# Mutating a minibinder against a DUF2493 domain-containing protein

The target is a DUF2493 domain-containing protein from a marine sediment metagenome.

Target sequence: MKVIIAGSRQIMNYQLVSAVISNTLSKYNIQITEIVSGCAGGVDTLGEQWALEHGVKVEPFPALWDDITVPNALIRTNKFGKQYNARAGFQRNEKMAQYGDVLIAVWDGESRGTRDMIKAAKSKNLAVYVYNTSIGG

Starting binder sequence: QNYDKAKLNSLQSEVIDLLEKLAKAIEKDGKDSSMYDQLIDDIKKAKSDEDKLDLMDIFLFNAQDVIAGKDRALFRKASSKFDKAEKIWEASQ

Co-folded model of the target and the binder:
Amino acid sequence: MKVIIAGSRQIMNYQLVSAVISNTLSKYNIQITEIVSGCAGGVDTLGEQWALEHGVKVEPFPALWDDITVPNALIRTNKFGKQYNARAGFQRNEKMAQYGDVLIAVWDGESRGTRDMIKAAKSKNLAVYVYNTSIGG
Amino acid sequence: QNYDKAKLNSLQSEVIDLLEKLAKAIEKDGKDSSMYDQLIDDIKKAKSDEDKLDLMDIFLFNAQDVIAGKDRALFRKASSKFDKAEKIWEASQ
């Protein structure tokens, strides 16, 4: 199965992320073939690290901010006059949900990127497992 | 529902004010605020609640990656008010 690892950028605890990945794969008997990464900081990077340590392939999905030719792009201009796609992050998450089979999210309950990734995965009927780091949140 | 519409309008106004503060915080932190200034202008000119909410969502999604730790309370407040507005709009559909 292709497993998306997503979560909050400020989560830097590898031990936590590694345990959530390994425990979820074991508990639900998920036969992982690759990690699907959004190439962001935090949980995404820690998921890539987990893949390296366990000999698992990484499939990267970077947000393509500079590609103004994509359908439904929202074109905006930076302070230097260069155009970019303000929807690139949303569109990257949608592509990941189309590609993957499972989402494992390590989420602070507040990250909007993670919220959108969960929404996209659910809309594509992926198996979704969320570890919320905020007790009561 | 007419009551929900009035609450939606009030929440949207609060969100716009908070987004303006966030754009200023990004600029004061030495980062490029131009996308956020453009999005605020687009939100104010939007003809429908759906378009306003879509543009607000885009603002918050992108701003989260550039907001400094000292400004995260402001971001949470804007995000929370937006989520309430979105729920009211969805319930009215």
């Amino acid at each position: 199965m292709k497993v998306i690892i997503a979560g909050s950028r400020q989560i830097m605890n590898y031990q936590l992320v590694s345990a959530v990945i390994s425990n979820t794969l074991s508990k639900y008997n998920i036969q992982i073939t690759e990690i699907v990464s959004g190439c962001a900081g935090g949980v995404d990077t820690l998921g890539e690290q987990w893949a390296l340590e366990h000999g698992v392939k990484v499939e990267p999905f970077p947000a393509l901010w500079d590609d103004i030719t994509v359908p439904n792009a929202l074109i905006r201009t930076n302070k230097f006059g260069k155009q970019y796609n303000a929807r690139a992050g949303f569109q990257r998450n949608e592509k990941m949900a189309q590609y993957g089979d499972v989402l494992i999210a390590v989420w602070d309950g507040e990250s909007r990127g993670t919220r959108d990734m969960i929404k996209a995965a659910k809309s594509k009927n992926l198996a979704v497992y969320v570890y919320n780091t905020s007790i009561g949140g | 529902q007419n009551y929900d519409k009035a609450k939606l309008n009030s929440l949207q106004s609060e969100v716009i004010d908070l987004l303006e503060k966030l754009a200023k915080a990004i600029e004061k932190d030495g980062k490029d605020s131009s996308m956020y200034d453009q999005l605020i202008d687009d939100i104010k000119k939007a003809k429908s609640d759906e378009d306003k909410l879509d543009l607000m969502d885009i603002f918050l999604f992108n701003a989260q990656d550039v907001i400094a730790g000292k400004d995260r309370a402001l971001f949470r407040k804007a995000s929370s008010k937006f989520d309430k507005a979105e729920k009211i709009w969805e319930a009215s559909q």

Every structure and binding outcome here is a computed prediction, with no experimental measurement behind it.

## Helices 3 and 4 against the target

The first candidate is I58A+D83S, and its predicted effect is strongly unfavorable for binding. In the starting binder, Ile58 on helix 3 rests against target Leu74, Ala86 and Arg87, while Asp83 on helix 4 forms salt bridges with target Arg112 and Arg115. The variant gives up both hydrophobic bulk and a negative charge, and it cannot be placed reliably on the target. Either mutation could be responsible. The starting design remains the running best.

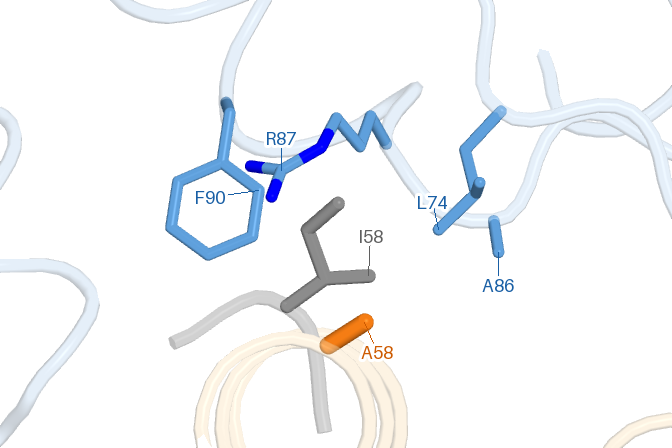
I58A beside target Leu74, Ala86, Arg87 and Phe90, with the old side chain in gray, the new one in orange and target residues in blue. The close-ups each come from a single predicted structure, whose polar contacts are dashed; the description keeps to bonds found in a majority of the models.

If F61W is engineered into the binder, the target is predicted to find it a tighter partner. On helix 3, Trp61 lies against target Gly89, Phe90, Gly113 and Asp116, just as Phe61 does. Glycines leave the backbone exposed, and the broader indole ring may cover that surface more fully. Elsewhere, binder Glu86 gains a salt bridge to target Arg115 and binder Asp83 settles against the same arginine, although binder Asp57 comes near the like charge of target Asp116. F61W is carried forward.

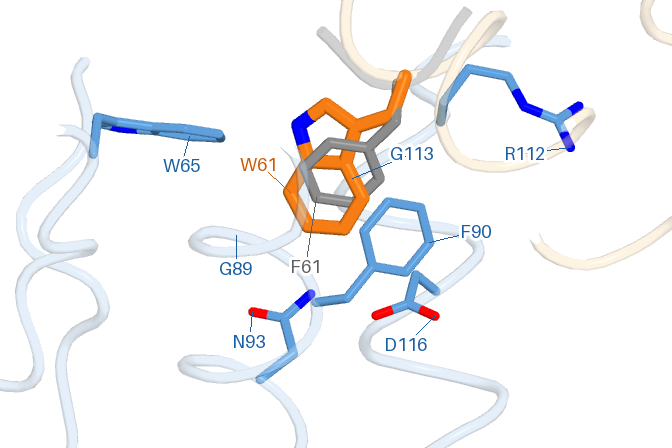
F61W among target residues including Gly89, Phe90, Gly113 and Asp116.

Against this target, the D83S variant is modelled as a far worse binder than the running best. Binder Asp83 pairs with target Arg112 and Arg115, whereas the neutral serine keeps no lasting contact, which suggests that the charge matters here. This loss could account for the first candidate's result, though it does not show that I58A is harmless.

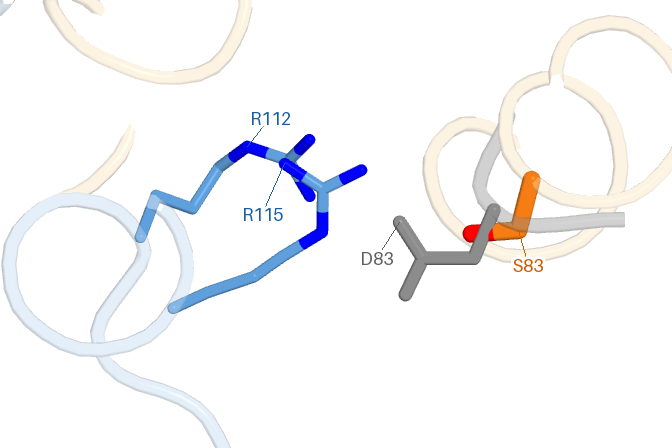
D83S with target Arg112 and Arg115.

Once N62F+E86D is made, the computed interaction with the target is strengthened. On helix 3, binder Asn62 hydrogen-bonds to the backbone of target Ala86; Phe62 instead lays its ring against target Tyr84 and Ala86. On helix 4, the shorter Asp86 keeps the salt bridges that Glu86 makes with target Arg115 and Lys119.

Binder Asp57 also gains a bridge to target Arg115, and binder Trp61 reaches target Trp65. In exchange, binder Asp32 and Ser34 lose their hydrogen bonds to the backbone of target Lys79, and binder Met35 leaves target Arg76. Aromatic packing is a plausible source of the gain, but neither mutation is tested alone. Both are carried forward.

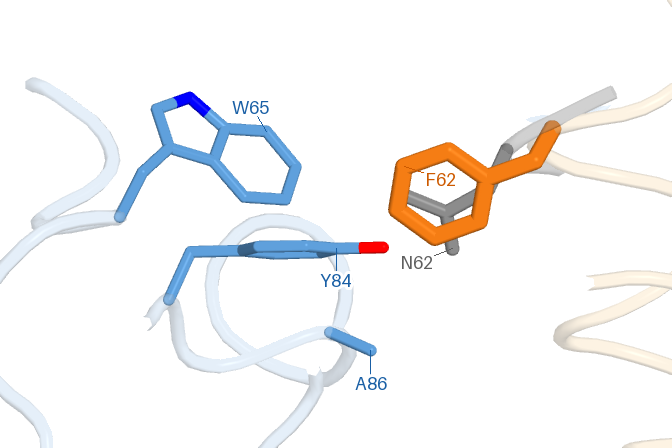
N62F with target Trp65, Tyr84 and Ala86.

Predicted binding under W61D is severely impaired. Binder Trp61 now spans target Trp65, Gly89, Phe90, Gly113 and Asp116, and with aspartate in its place no dependable bound arrangement emerges. A small carboxylate probably leaves this patch uncovered, and it may also be repelled by target Asp116.

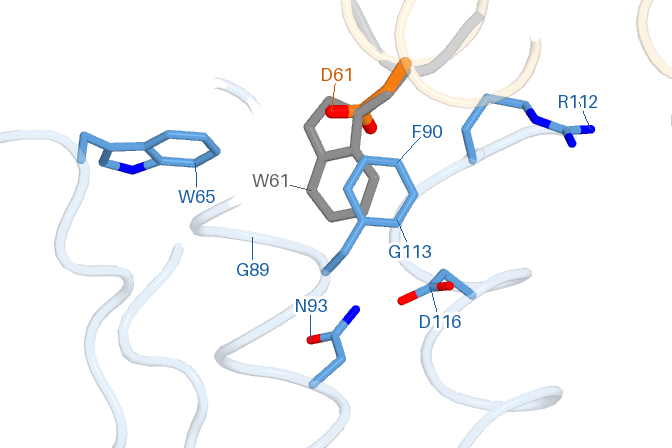
W61D laid onto the earlier design's pose, with target residues including Trp65, Phe90 and Asp116.

## Charged positions around the aromatic patch

For R76Q, the predicted effect is unfavorable for binding. The binder's Arg76, on helix 4, lies along target Glu110 and forms a salt bridge with it. Glutamine still touches that glutamate and offers a hydrogen bond, but the neutral amide seems to be only a partial substitute for an opposite charge. The arginine stays.

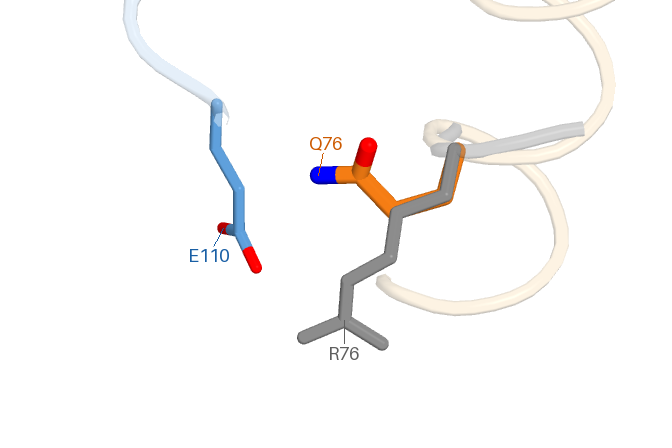
Binder mutation R76Q with target Glu110.

If E50K is introduced, the target is expected to find the binder a tighter partner. Position 50 is on binder helix 3, and neither glutamate nor lysine makes a persistent contact with the target there, so the contacts do not explain the gain. An effect on the binder's own charge balance is possible but unproven. E50K joins the running best.

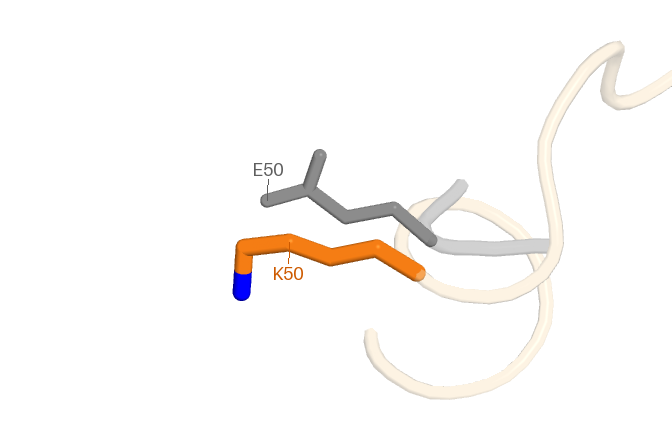
E50K, with no target residue close enough to be drawn.

The D65S variant is predicted to be a much poorer binder than the running best. Asp65 on binder helix 3 forms a salt bridge with target Arg9, and serine holds on to nothing in its place. Binder Leu55 picks up contact with target Leu74, and binder Trp61 with target Arg112, but this extra packing apparently cannot replace the charge pair.

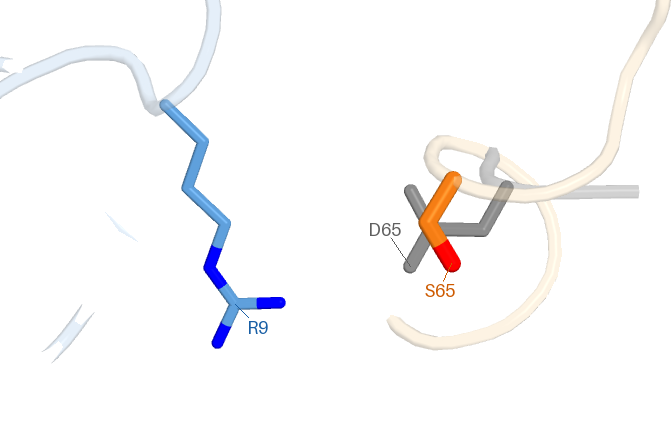
D65S with target Arg9.

## The hydrophobic face of helix 3

Once D29S+W61N is made, the modelled interaction is badly undermined. Asp29 on binder helix 1 has no stable contact to lose, whereas binder Trp61 covers the patch around target Phe90. The variant has no trustworthy placement on the target. Exchanging the large ring for a small polar amide is the likelier cause, although the two mutations are not separated.

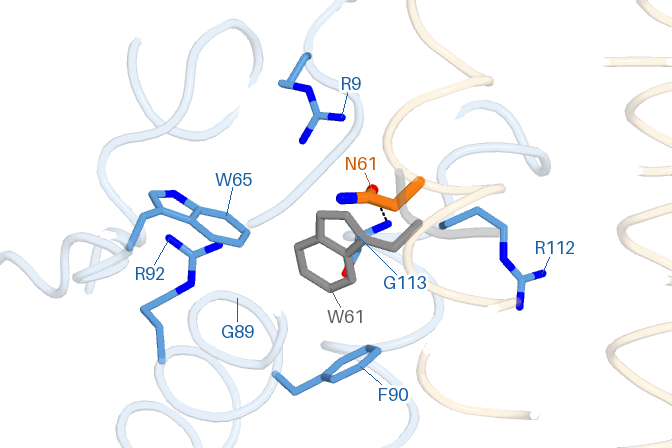
W61N among target residues including Trp65, Gly89, Phe90 and Gly113.

Binding under W61S is computed to be greatly impaired. Serine removes the binder's ring from the surface around target Gly89, Phe90 and Gly113, and the complex is no longer modelled with confidence. Because serine is neutral, charge repulsion is not needed for a large loss at this position; the missing aromatic surface appears to be enough.

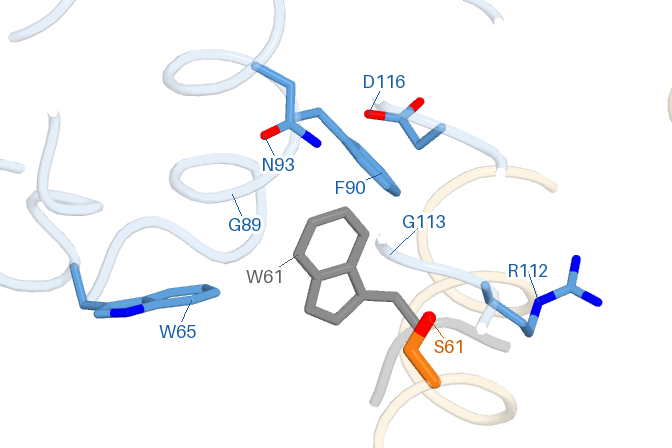
W61S among target residues including Gly89, Phe90, Gly113 and Asp116.

The next candidate is F62A, with a predicted effect that is strongly unfavorable for binding. Binder Phe62 nestles against target Trp65, Tyr84 and Ala86, and alanine maintains none of these contacts. Binder Ile58 also loses target Leu74 and Arg87, and binder Asp57 loses its bridge to target Arg115. New contacts, including salt bridges from binder Asp32 to target Lys79 and binder Asp51 to target Arg87, do not compensate. The ring may help seat its neighbors as well as supplying packing of its own.

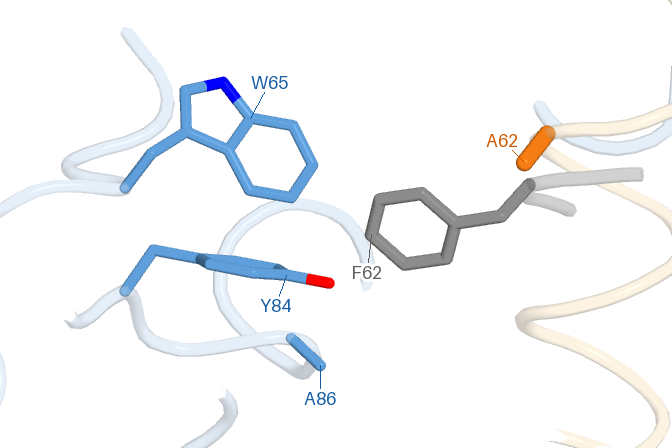
F62A with target Trp65, Tyr84 and Ala86.

If I58K is built into the binder, the target is predicted to find it a far looser partner. In the running best, Ile58 fits against target Leu74, Arg87 and Phe90; with lysine, the binding geometry is uncertain. A likely reason is that lysine brings a charge that needs water into a largely nonpolar site, next to an arginine that is already positive.

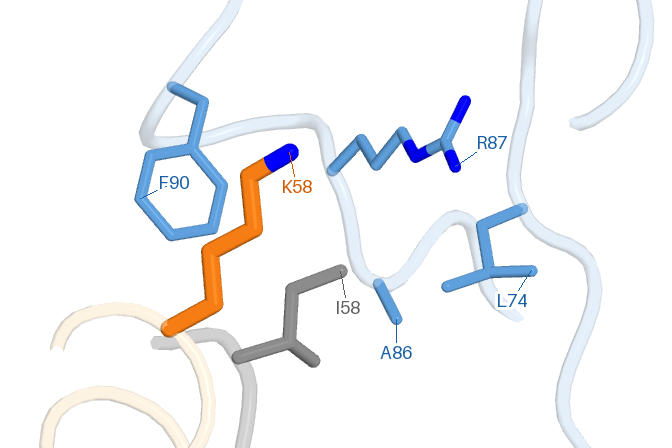
I58K with target Leu74, Ala86, Arg87 and Phe90.

Against the target, the M35R+F62G variant is modelled as a much worse binder than the running best. Met35 on binder helix 2 only grazes target Tyr84, and Arg35 makes similarly faint contact with target Arg76 and Tyr84. Binder Gly62 loses the ring's contacts with target Trp65, Tyr84 and Ala86, while binder Trp61 trades target Trp65 for Arg112. Glycine may also loosen the helix. The result agrees with F62A, but the share due to M35R is unknown.

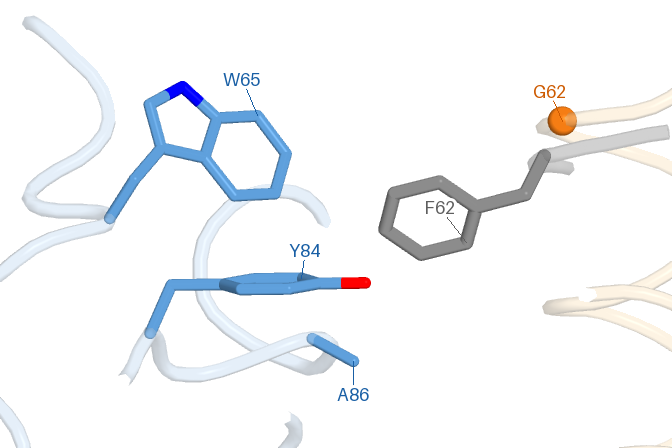
F62G with target Trp65, Tyr84 and Ala86.

Once I58F+Q64L is made, the predicted interaction is severely undermined. Before the change, binder Ile58 sits against target Leu74, Arg87 and Phe90, and binder Gln64 touches target Arg112 and hydrogen-bonds to its backbone. Afterward, no convincing complex emerges. Phenylalanine may be the wrong shape for the isoleucine's site, and a leucine side chain cannot make the hydrogen bond. Either or both could explain the loss.

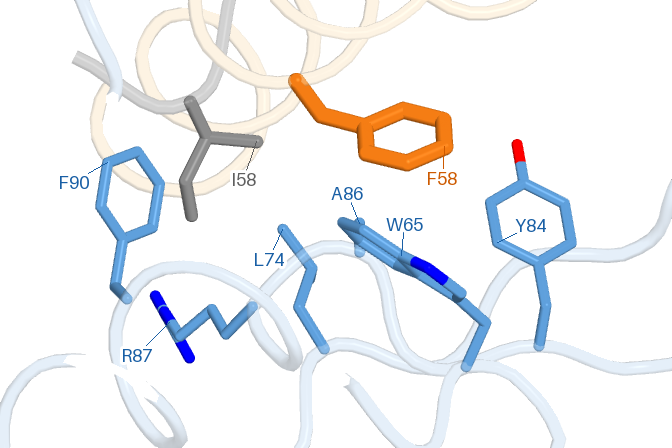
I58F among target residues including Leu74, Ala86, Arg87 and Phe90.

Expected binding under L60D is heavily impaired. Binder Leu60 leans on target Arg112, and although an aspartate could in principle pair with arginine, the variant finds no well-defined position on the target. Leucine may be supporting the nonpolar stretch of the arginine side chain, the binder's own helical packing, or both.

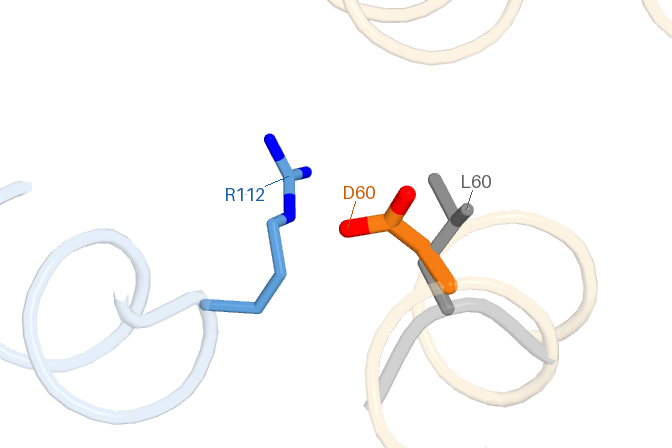
L60D with target Arg112.

For W61E, the computed effect is strongly unfavorable for binding. Binder Trp61 contacts a surface running from target Trp65 to Asp116, and the glutamate variant cannot be positioned with any certainty. Its extra length over aspartate brings no rescue, consistent with a site that favors a broad ring over any of the smaller polar side chains tried.

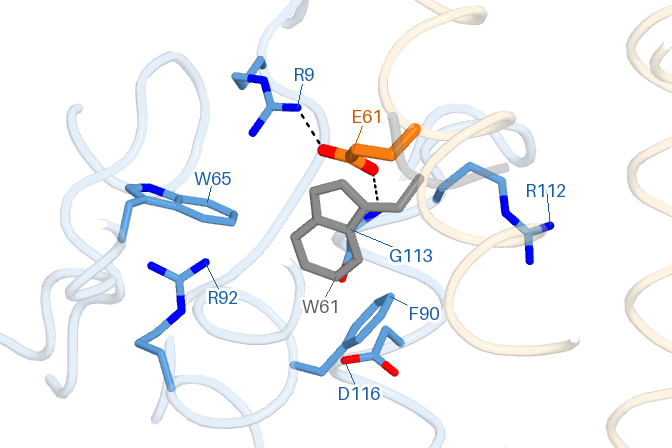
W61E among target residues including Trp65, Phe90, Arg112 and Asp116.

## Helix 4 opposite target Arg115 and Lys119

If D86I is engineered into the binder, the target is expected to find it a much looser partner. Binder Asp86 bridges to target Arg115 and Lys119, while isoleucine engages neither. Binder Asp57 loses its bridge to target Arg115 too, and binder Ile58 parts from target Leu74. Salt bridges appear elsewhere, to target Lys79 and Arg87, without making up the loss, suggesting that charge pairs on this surface are not interchangeable.

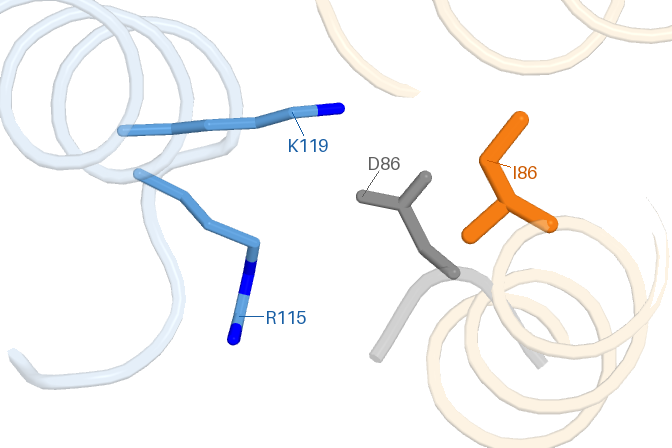
D86I with target Arg115 and Lys119.

The D86R variant is predicted to be a far worse binder than the running best. Reversing the charge removes this position's bridges to target Arg115 and Lys119 and puts a positive group near that lysine. Binder Ser79 and Phe82 gain contacts with target Arg112, but binder Asp57 loses target Arg115 and binder Trp61 loses target Trp65. Together with D86I, this points to a need for an acid at position 86.

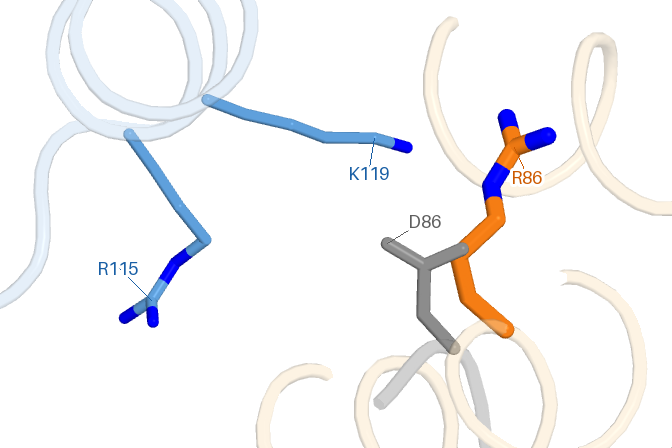
D86R with target Arg115 and Lys119.

## The interface as a whole

The best design overall carries E50K+F61W+N62F+E86D. It is predicted to bind far better than the starting design, and its interface is modelled with confidence.

Final binder sequence: QNYDKAKLNSLQSEVIDLLEKLAKAIEKDGKDSSMYDQLIDDIKKAKSDKDKLDLMDIFLWFAQDVIAGKDRALFRKASSKFDKADKIWEASQ

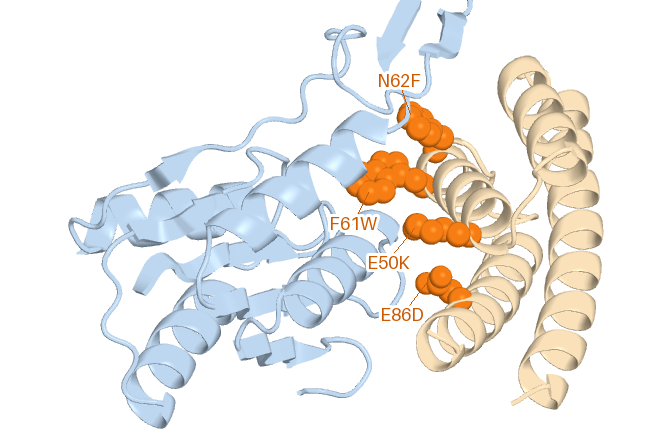
The whole final complex, with the target in pale blue, the binder in pale orange and the side chains that differ from the start as orange spheres.

The predictions favor a hydrophobic center on binder helix 3. Position 61 does best with tryptophan over target Gly89, Phe90 and Gly113, and position 62 with phenylalanine against target Trp65, Tyr84 and Ala86. Beside them, binder Ile58 and Leu60 are best kept aliphatic. Binder Gln64 adds a hydrogen bond to the target's backbone, though its contribution is not isolated.

Around that center, the predictions favor complementary charges: acids at binder position 65 for target Arg9, at 83 for target Arg112 and Arg115, and at 86 for target Arg115 and Lys119, plus arginine at binder position 76 for target Glu110. Lysine is preferred to glutamate at binder position 50, for reasons the contacts do not reveal.

The changes to avoid in the binder are small or polar replacements for Trp61, stripping the ring from Phe62, a charge such as lysine at 58 or aspartate at 60, and removing or reversing the paired charges. In these models, contacts gained elsewhere do not repay such losses.